Side-chain swaps in a minibinder against tyrosine–tRNA ligase

The binder covers a surface of helices, loops and a short strand on tyrosine–tRNA ligase from Planctomycetia, where hydrophobic side chains lie among charged ones. It is an 88-residue minibinder that meets this target with its β-strands and a helix. All structures and binding changes described here come from computation, not experiment.

Target sequence: MSPILVGLDGHRRMGKSLDNYIAIADSPFEMVKKFMQLPDDCMKMYFDLLTDVPEEEVESLMNGHAKQCKQRLAASVIAEYHSIEDAAGAIERWEREIGGGGRPQDIPEVVVAAADLQDGHLPAAQLLKLTNLCNSTSEARRAISQGGAYFGEDKQRFDSHDTPVEVTDGLMLWVGKKRFCRVTIQNN

Starting binder: GFEIEITIDDDGDIVLTFSFEDEDGRLEVIFYVEGGDTIVQIAYFNPDGSLRIFLELEYDPNETENVLRLYRRVVRYFIRRELEEQRQ

Co-folded model of the target and the binder:
Amino acid sequence: MSPILVGLDGHRRMGKSLDNYIAIADSPFEMVKKFMQLPDDCMKMYFDLLTDVPEEEVESLMNGHAKQCKQRLAASVIAEYHSIEDAAGAIERWEREIGGGGRPQDIPEVVVAAADLQDGHLPAAQLLKLTNLCNSTSEARRAISQGGAYFGEDKQRFDSHDTPVEVTDGLMLWVGKKRFCRVTIQNN
Amino acid sequence: GFEIEITIDDDGDIVLTFSFEDEDGRLEVIFYVEGGDTIVQIAYFNPDGSLRIFLELEYDPNETENVLRLYRRVVRYFIRRELEEQRQ
Repeated sequence: MSPILVGLDGHRRMGKSLDNYIAIADSPFEMVKKFMQLPDDCMKMYFDLLTDVPEEEVESLMNGHAKQCKQRLAASVIAEYHSIEDAAGAIERWEREIGGGGRPQDIPEVVVAAADLQDGHLPAAQLLKLTNLCNSTSEARRAISQGGAYFGEDKQRFDSHDTPVEVTDGLMLWVGKKRFCRVTIQNN
Repeated sequence: GFEIEITIDDDGDIVLTFSFEDEDGRLEVIFYVEGGDTIVQIAYFNPDGSLRIFLELEYDPNETENVLRLYRRVVRYFIRRELEEQRQ
């Protein structure tokens, strides 16, 4: 028995009344709002249909935080049709105006004293040690060289263990799939 | 299974539809032109026929390269799904 389907013609003509309507001409902020409302369980399909993000990276994103996965999808699409700067600005605005009401307790916070930074930076391996994501700089160097450490909302890999990383308030850090934190900068 | 269909809708517009159906549901990706704009709709239906996902992309007439890039991704996706279904 086949399910009863709404005709495709109806969906084409009524697409703008649906919550998931996204136009390329929408502002980057409107696009972020709509992408953040997409169901979690179809993220792989969206990445595969809408982006050129490699399959391995998509799997990594989907195993991470759902909110950040959707932000990466939105950023990829917005950067393609607008710009990288527009994507970053729209996501930042969304966090400030809409997403900032989310509960932070799902992400461990680590306080980093500004005095421990070198002009606001730290080498990647030292940063992973300082935040206790690794027990030693040797462990941190191995994690980075093996591609198992990431930073930022895009989960970018570090270039090398001695790459200076700008440590800003809210910076996300990852080692593997189970160790992660968000940095809070303390000036005292 | 994977199907490609070209139809003419009630308004006389040519509609290109990619579809794939399995036990998890039915995915349809539809391309058509309306008022000079290219409209691409992605619709995913649950097995009971209810709409689970609907996403629409609209391209100005001068965005042909962007439409072709999306078209290539859609073709890649459907071929990949067909090949995965055949691996048992």

Each variant makes one swap in the current lead, the best binder so far, and is compared with it. The starting binder is the first lead.

Q: Binder Leu27, on strand 3, rests against target Met45. What does Leu27→Phe do?

A: Predicted binding is weaker, and the swap is dropped. The ring keeps Met45 and also reaches target Leu49, so the contacts do not explain the loss.

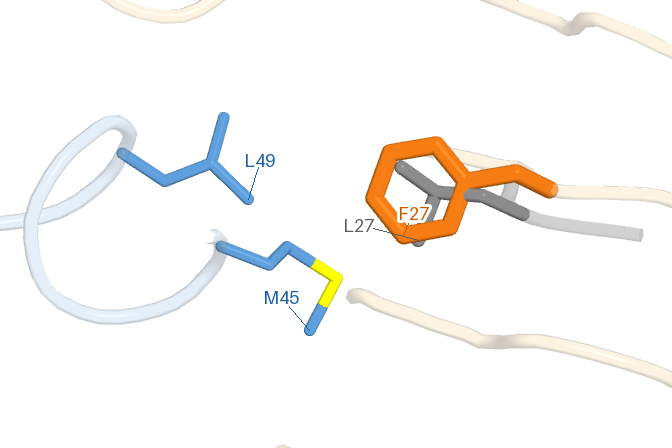
Leu27→Phe beside target Met45 and Leu49, with the old side chain gray, the new one orange and target residues blue. These views use one predicted model apiece and draw its polar contacts as dashes; the text follows the consensus of the predictions, so the two can differ.

Q: On strand 4, binder Tyr44 touches target Cys42. How does Tyr44→Met fare?

A: Computed binding is about the same, so the lead stands. Methionine touches target Cys42 and Met45, while binder Asp9, Asp11 and Asp13 lose their salt bridges to target Arg13. The aromatic ring seems dispensable here.

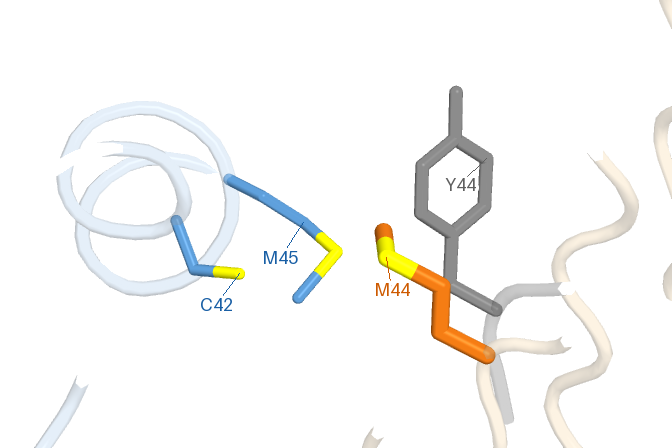
Tyr44→Met with target Cys42 and Met45.

Q: Binder Tyr59, on strand 5, lies against target Ile24 and Tyr81 and hydrogen-bonds to the latter. What follows from Tyr59→Glu?

A: The variant is predicted to bind far more weakly, and tyrosine stays. The binder can no longer be placed reliably on the target. Probably a short, charged side chain cannot replace a ring that covers these largely nonpolar neighbors.

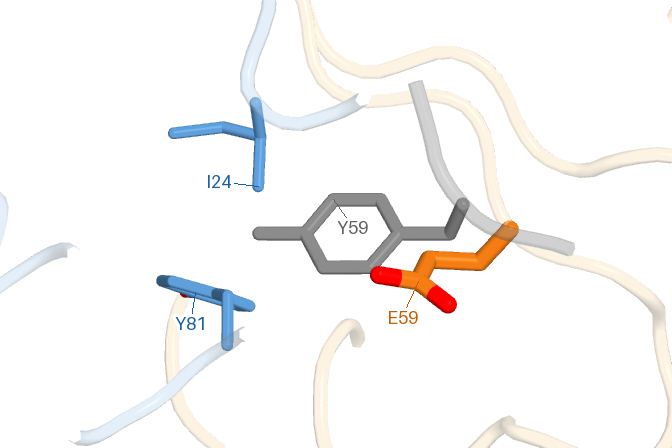
Tyr59→Glu with target Ile24 and Tyr81.

Q: Binder Tyr32, on strand 3, hydrogen-bonds to the backbone of target Arg12. What is the effect of Tyr32→Ile?

A: Predicted affinity hardly changes, and the swap is not kept. Isoleucine cannot form that bond but leans on Arg12. Binder Glu28 and Phe45 also reach target Ile4, which may offset salt bridges lost at target Arg13.

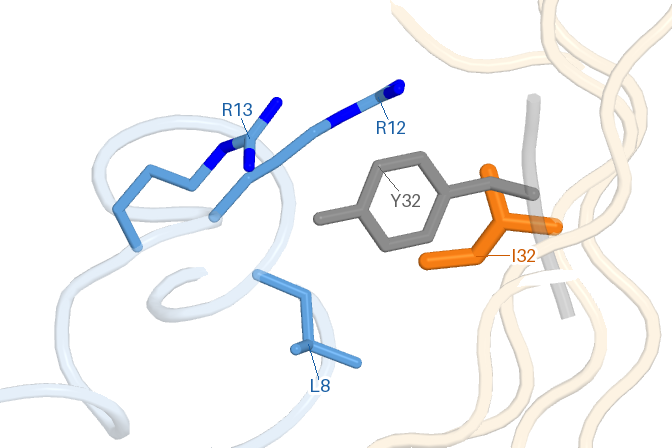
Tyr32→Ile near target Leu8, Arg12 and Arg13.

Q: On strand 1, binder Asp9 forms a salt bridge with target Arg13. What happens with Asp9→Glu?

A: Computed binding holds level, leaving the lead as it is. The longer acid pairs with target Arg12 instead, apparently an even trade between neighboring arginines.

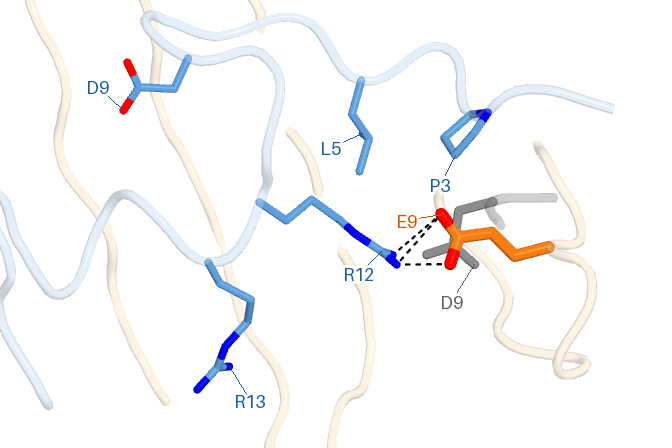
Asp9→Glu in the binder, near target Leu5, Arg12 and Arg13.

Q: Binder Arg52, on strand 5, makes a salt bridge with target Asp41. How does Arg52→Ala compare?

A: Predicted affinity decreases, so arginine remains. Alanine has no lasting contact with the target, and binder Tyr44 loses touch with target Cys42. The charge pair probably helps secure this part of the sheet against the target helix.

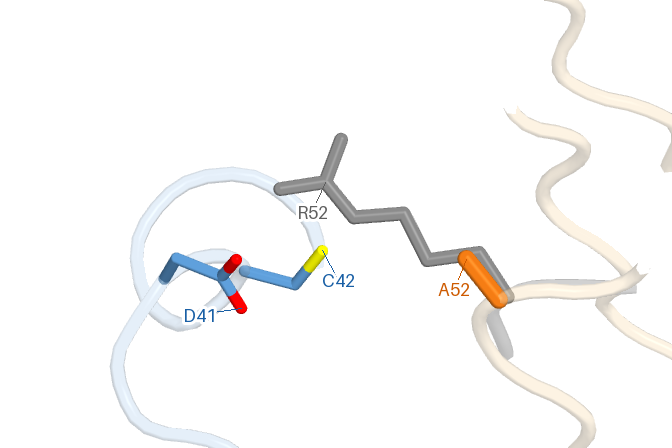
Arg52→Ala with target Asp41 and Cys42.

Q: Binder Glu58, also on strand 5, hydrogen-bonds to target Tyr21. What comes of Glu58→Gln?

A: Predicted binding is much as before, and the lead keeps glutamate. Glutamine gives up the bond and only grazes target Ile24. Binder Leu57 now settles against Ile24, perhaps making up the difference.

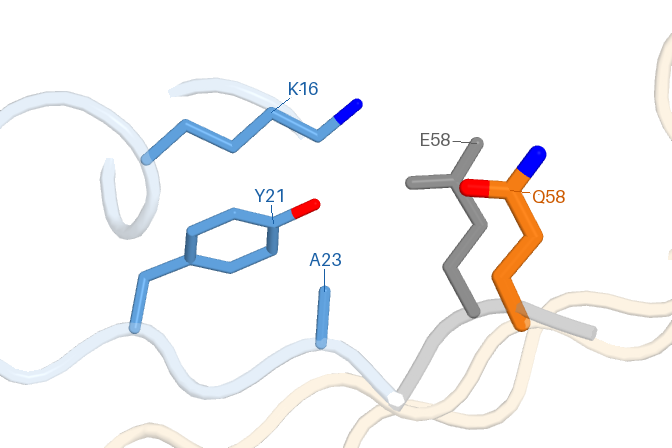
Glu58→Gln near target Lys16, Tyr21 and Ala23.

Q: Binder Phe54, on strand 5, contacts target His11, Gly15 and Leu18. What does Phe54→Leu do?

A: The variant is predicted to bind about equally well and is set aside. Leucine keeps Gly15 and Leu18 but loses His11, suggesting that a smaller hydrophobic side chain is enough here.

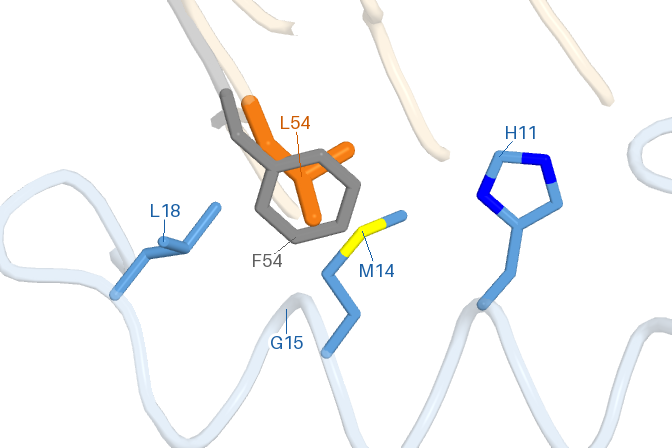
Phe54→Leu with target His11, Gly15 and Leu18.

Q: In the current lead, binder Tyr32 still bonds to the backbone of target Arg12. How does Tyr32→Asp fare?

A: There is no clear change in computed binding, and the lead stands. Aspartate touches target Leu8, while binder Phe54 and Glu56 pick up contact with Arg12. With both isoleucine and aspartate tolerated, this lead seems not to depend on the tyrosine's hydrogen bond.

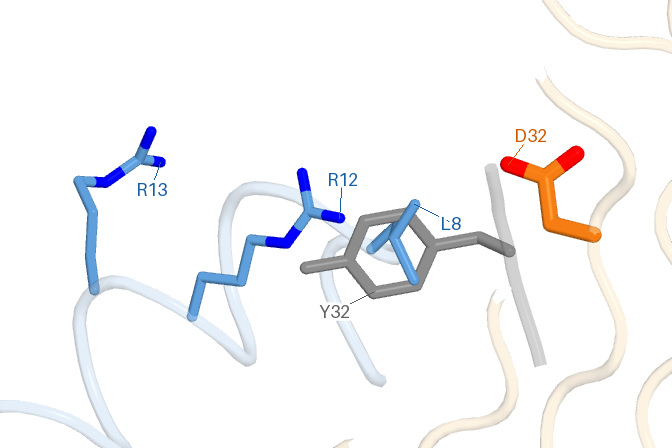
Tyr32→Asp near target Leu8, Arg12 and Arg13.

Q: Arg76, on the binder's helix, forms a salt bridge with target Asp52 and hydrogen-bonds to the backbone of target Asp48 and Thr51. What follows from Arg76→Gln?

A: Predicted affinity is essentially unchanged, and the swap is not carried forward. Glutamine makes no persistent target contact. The arginine's polar bonds may be worth little more than the interactions with water that they replace.

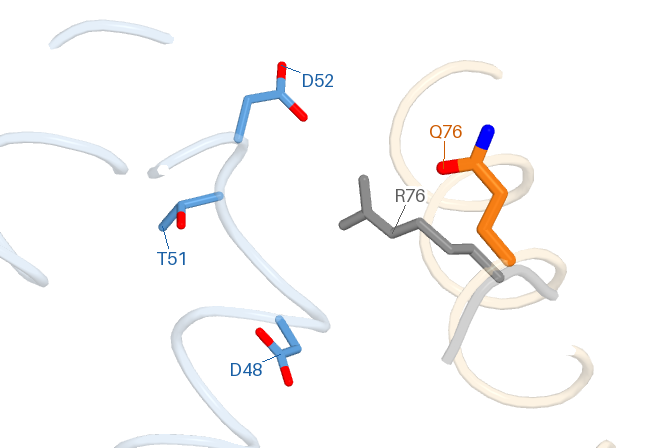
Arg76→Gln with target Asp48, Thr51 and Asp52.

Q: What if the same binder arginine, with its bonds to target Asp48, Thr51 and Asp52, becomes aromatic through Arg76→Phe?

A: Computed binding again stays level, so the lead is retained. Phenylalanine finds no stable partner on the target. That polar and nonpolar replacements both pass suggests that this position contributes little, however well connected it looks.

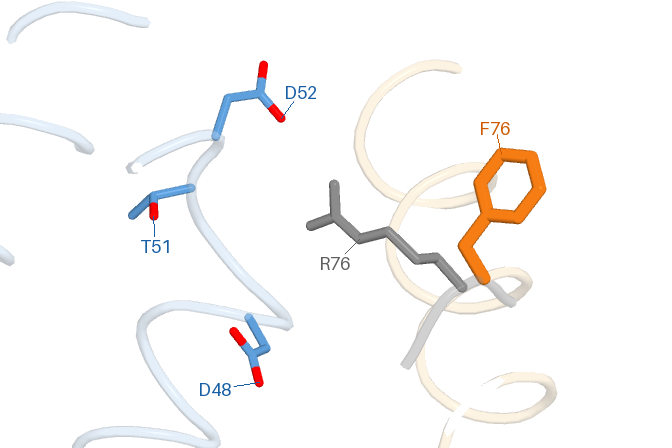
Arg76→Phe with target Asp48, Thr51 and Asp52.

Q: Binder Glu56, on strand 5, lies against target Tyr21, and its backbone hydrogen-bonds to that of target Ile22. What is the effect of Glu56→Met?

A: Predicted binding is stronger, and this variant becomes the current lead. The binder shifts, and Met56 keeps the old contacts while adding a backbone-to-backbone bond with target Asn20. Binder Leu57 now touches target Ile22, binder Tyr44 touches target Met45, and binder Gln41 bonds to the backbone of target Met14, although salt bridges to target Arg13 are lost. An uncharged side chain may sit more comfortably on the Tyr21 ring and let the backbones pair further.

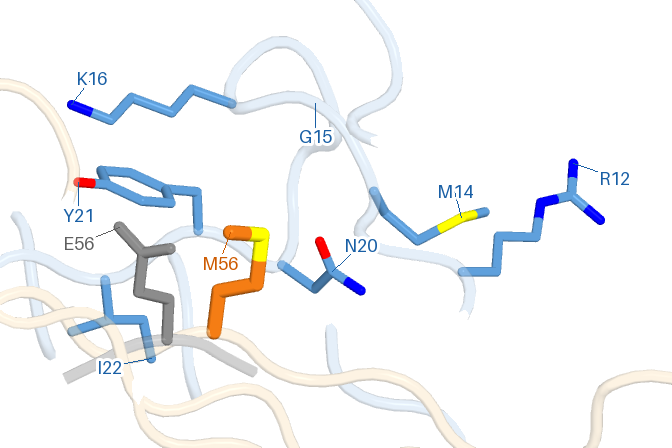
Glu56→Met near target Asn20, Tyr21 and Ile22.

Q: Binder Glu5, on strand 1, has no regular contact with the target. With Met56 in place, what does Glu5→Arg do?

A: Predicted affinity is about the same, and the swap is left behind. Arginine does not engage the target either, which probably explains why the charge reversal matters so little.

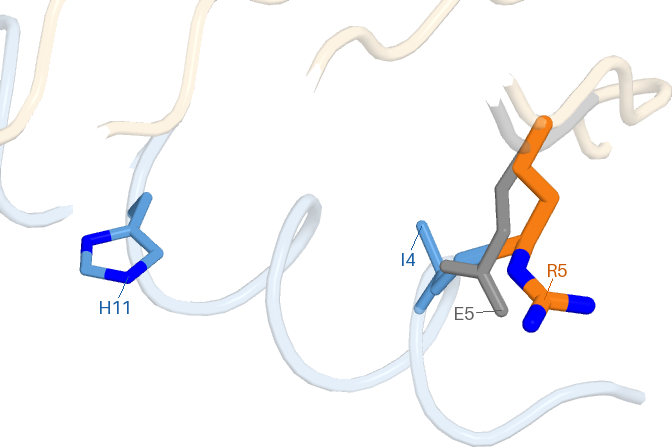
Glu5→Arg with target Ile4 and His11.

Q: Binder Leu55, on strand 5, nestles against target Asn20, Ile22 and Tyr46. How does Leu55→Glu compare?

A: Computed binding goes down sharply, so leucine stays. No dependable bound arrangement emerges, leaving the new contacts unknown. The likely cause is the cost of burying a charge against Ile22 and Tyr46, right beside the paired backbones.

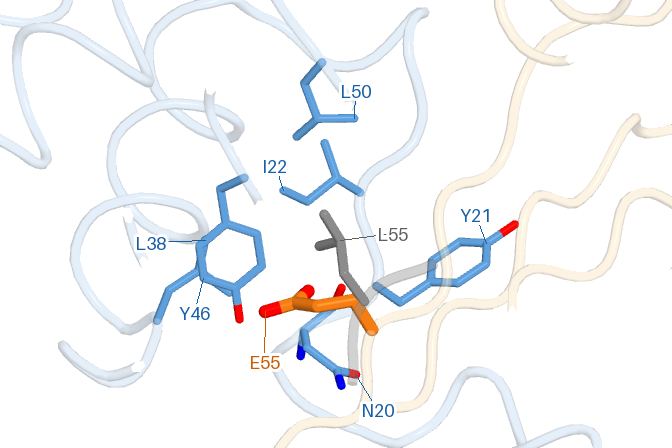
Leu55→Glu, overlaid on the earlier design's pose, with target Asn20, Ile22 and Tyr46.

Q: Binder Asp10 sits in a loop and makes no sustained target contact. What happens with Asp10→Lys?

A: Predicted binding barely differs, and the lead is unchanged. Lysine also stays free of the target. The binder shifts, with its Glu34 gaining a salt bridge to target Lys16 and its Asp9 losing one to target Arg13, changes that may cancel.

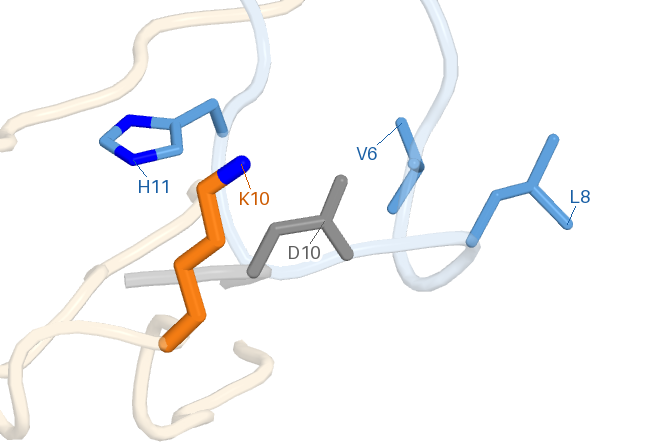
Asp10→Lys with target Val6, Leu8 and His11.

Q: Binder Ile53, on strand 5, presses against target Cys42 and Tyr46. What comes of Ile53→Ser?

A: This variant is predicted to bind far more tightly and becomes the current lead, carrying Met56 with it. Serine keeps both contacts, adds target Pro39 and hydrogen-bonds to Tyr46. Binder Val29 now reaches target Leu49, and binder Ile42 reaches Tyr46. The smaller side chain probably lets the sheet settle closer while giving the tyrosine a polar partner, though this swap cannot separate the two effects.

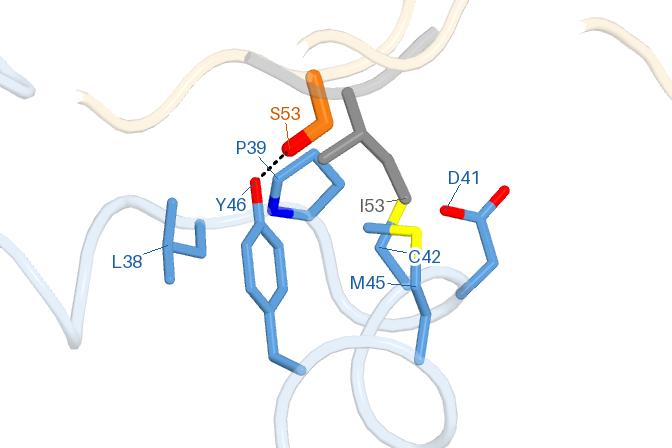
Ile53→Ser near target Pro39, Cys42 and Tyr46.

Q: In this lead, binder Tyr32 on strand 3 has no consistent target contact. How does Tyr32→Ile fare in this setting?

A: Predicted affinity decreases, and tyrosine is kept. The binder shifts, but isoleucine makes no lasting contact either, so the contacts offer no explanation. The same swap was neutral in the starting binder, which suggests that its effect depends on the rest of the design.

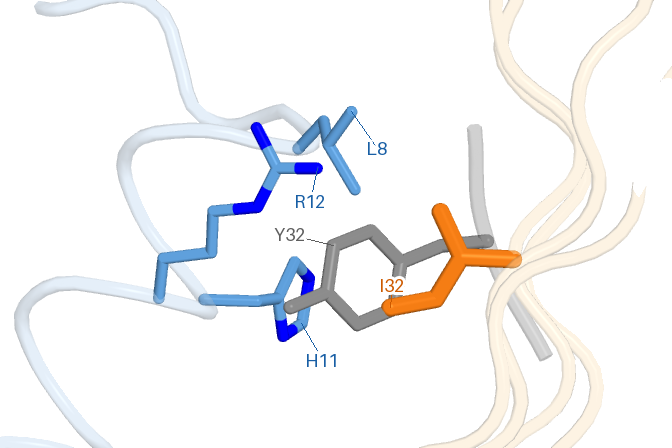
Tyr32→Ile with target Leu8, His11 and Arg12.

Q: Binder Glu58, on strand 5, now hydrogen-bonds to target Tyr21, touches it and target Ala23, and pairs its backbone with target Ile22 and Ile24. What does Glu58→Arg do?

A: Computed binding goes down, and the swap is dropped. Arginine keeps the packing and backbone pairing but lacks the bond to Tyr21. Binder Leu55 and Met56 also lose their hold on target Asn20, and binder Ser53 leaves target Cys42. Since glutamine lost the Tyr21 bond harmlessly in the starting binder, arginine's bulk or charge may be unsettling the wider strand.

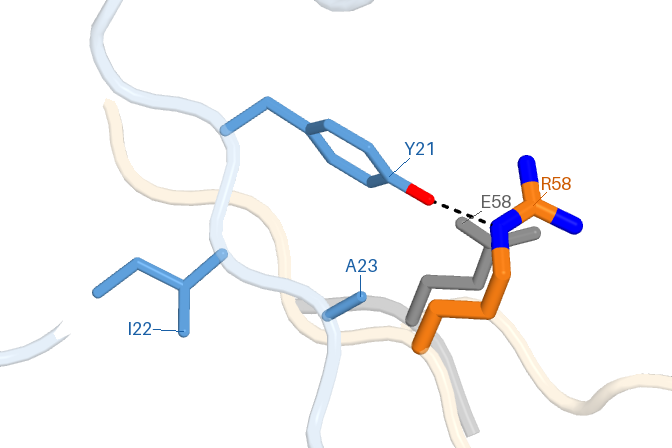
Glu58→Arg with target Tyr21, Ile22 and Ala23.

The best design overall combines Glu56→Met and Ile53→Ser, and it is predicted to bind far more tightly than the starting binder.

Final binder: GFEIEITIDDDGDIVLTFSFEDEDGRLEVIFYVEGGDTIVQIAYFNPDGSLRSFLMLEYDPNETENVLRLYRRVVRYFIRRELEEQRQ

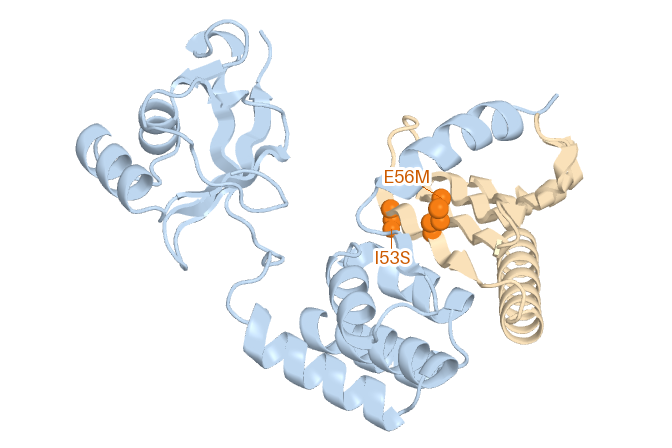
The whole final complex, with the target pale blue, the binder pale orange and the changed side chains, Ser53 and Met56, as orange spheres.

Against this target, the predictions favor an interface built on binder strand 5, whose backbone pairs with target Asn20, Ile22 and Ile24. Along that strand they favor a small hydrogen-bonding residue at 53, facing target Tyr46, and hydrophobic side chains at 55 and 56, against target Ile22 and Tyr21 respectively. They also favor keeping Arg52 opposite target Asp41 and Tyr59 against target Ile24 and Tyr81. On the binder's helix, Arg69, Arg73 and Tyr77 cover the region around target Leu49, Asp52 and Glu80, though no swap tests their importance.

The changes to avoid, going by predicted binding, are above all acids at binder positions 55 and 59, followed by alanine at 52, arginine at 58, phenylalanine at 27 and, in the final design, isoleucine at 32. Binder positions 5, 9, 10, 44, 54 and 76 tolerate the swaps tried, and salt bridges to target Arg13 can be lost with little predicted cost.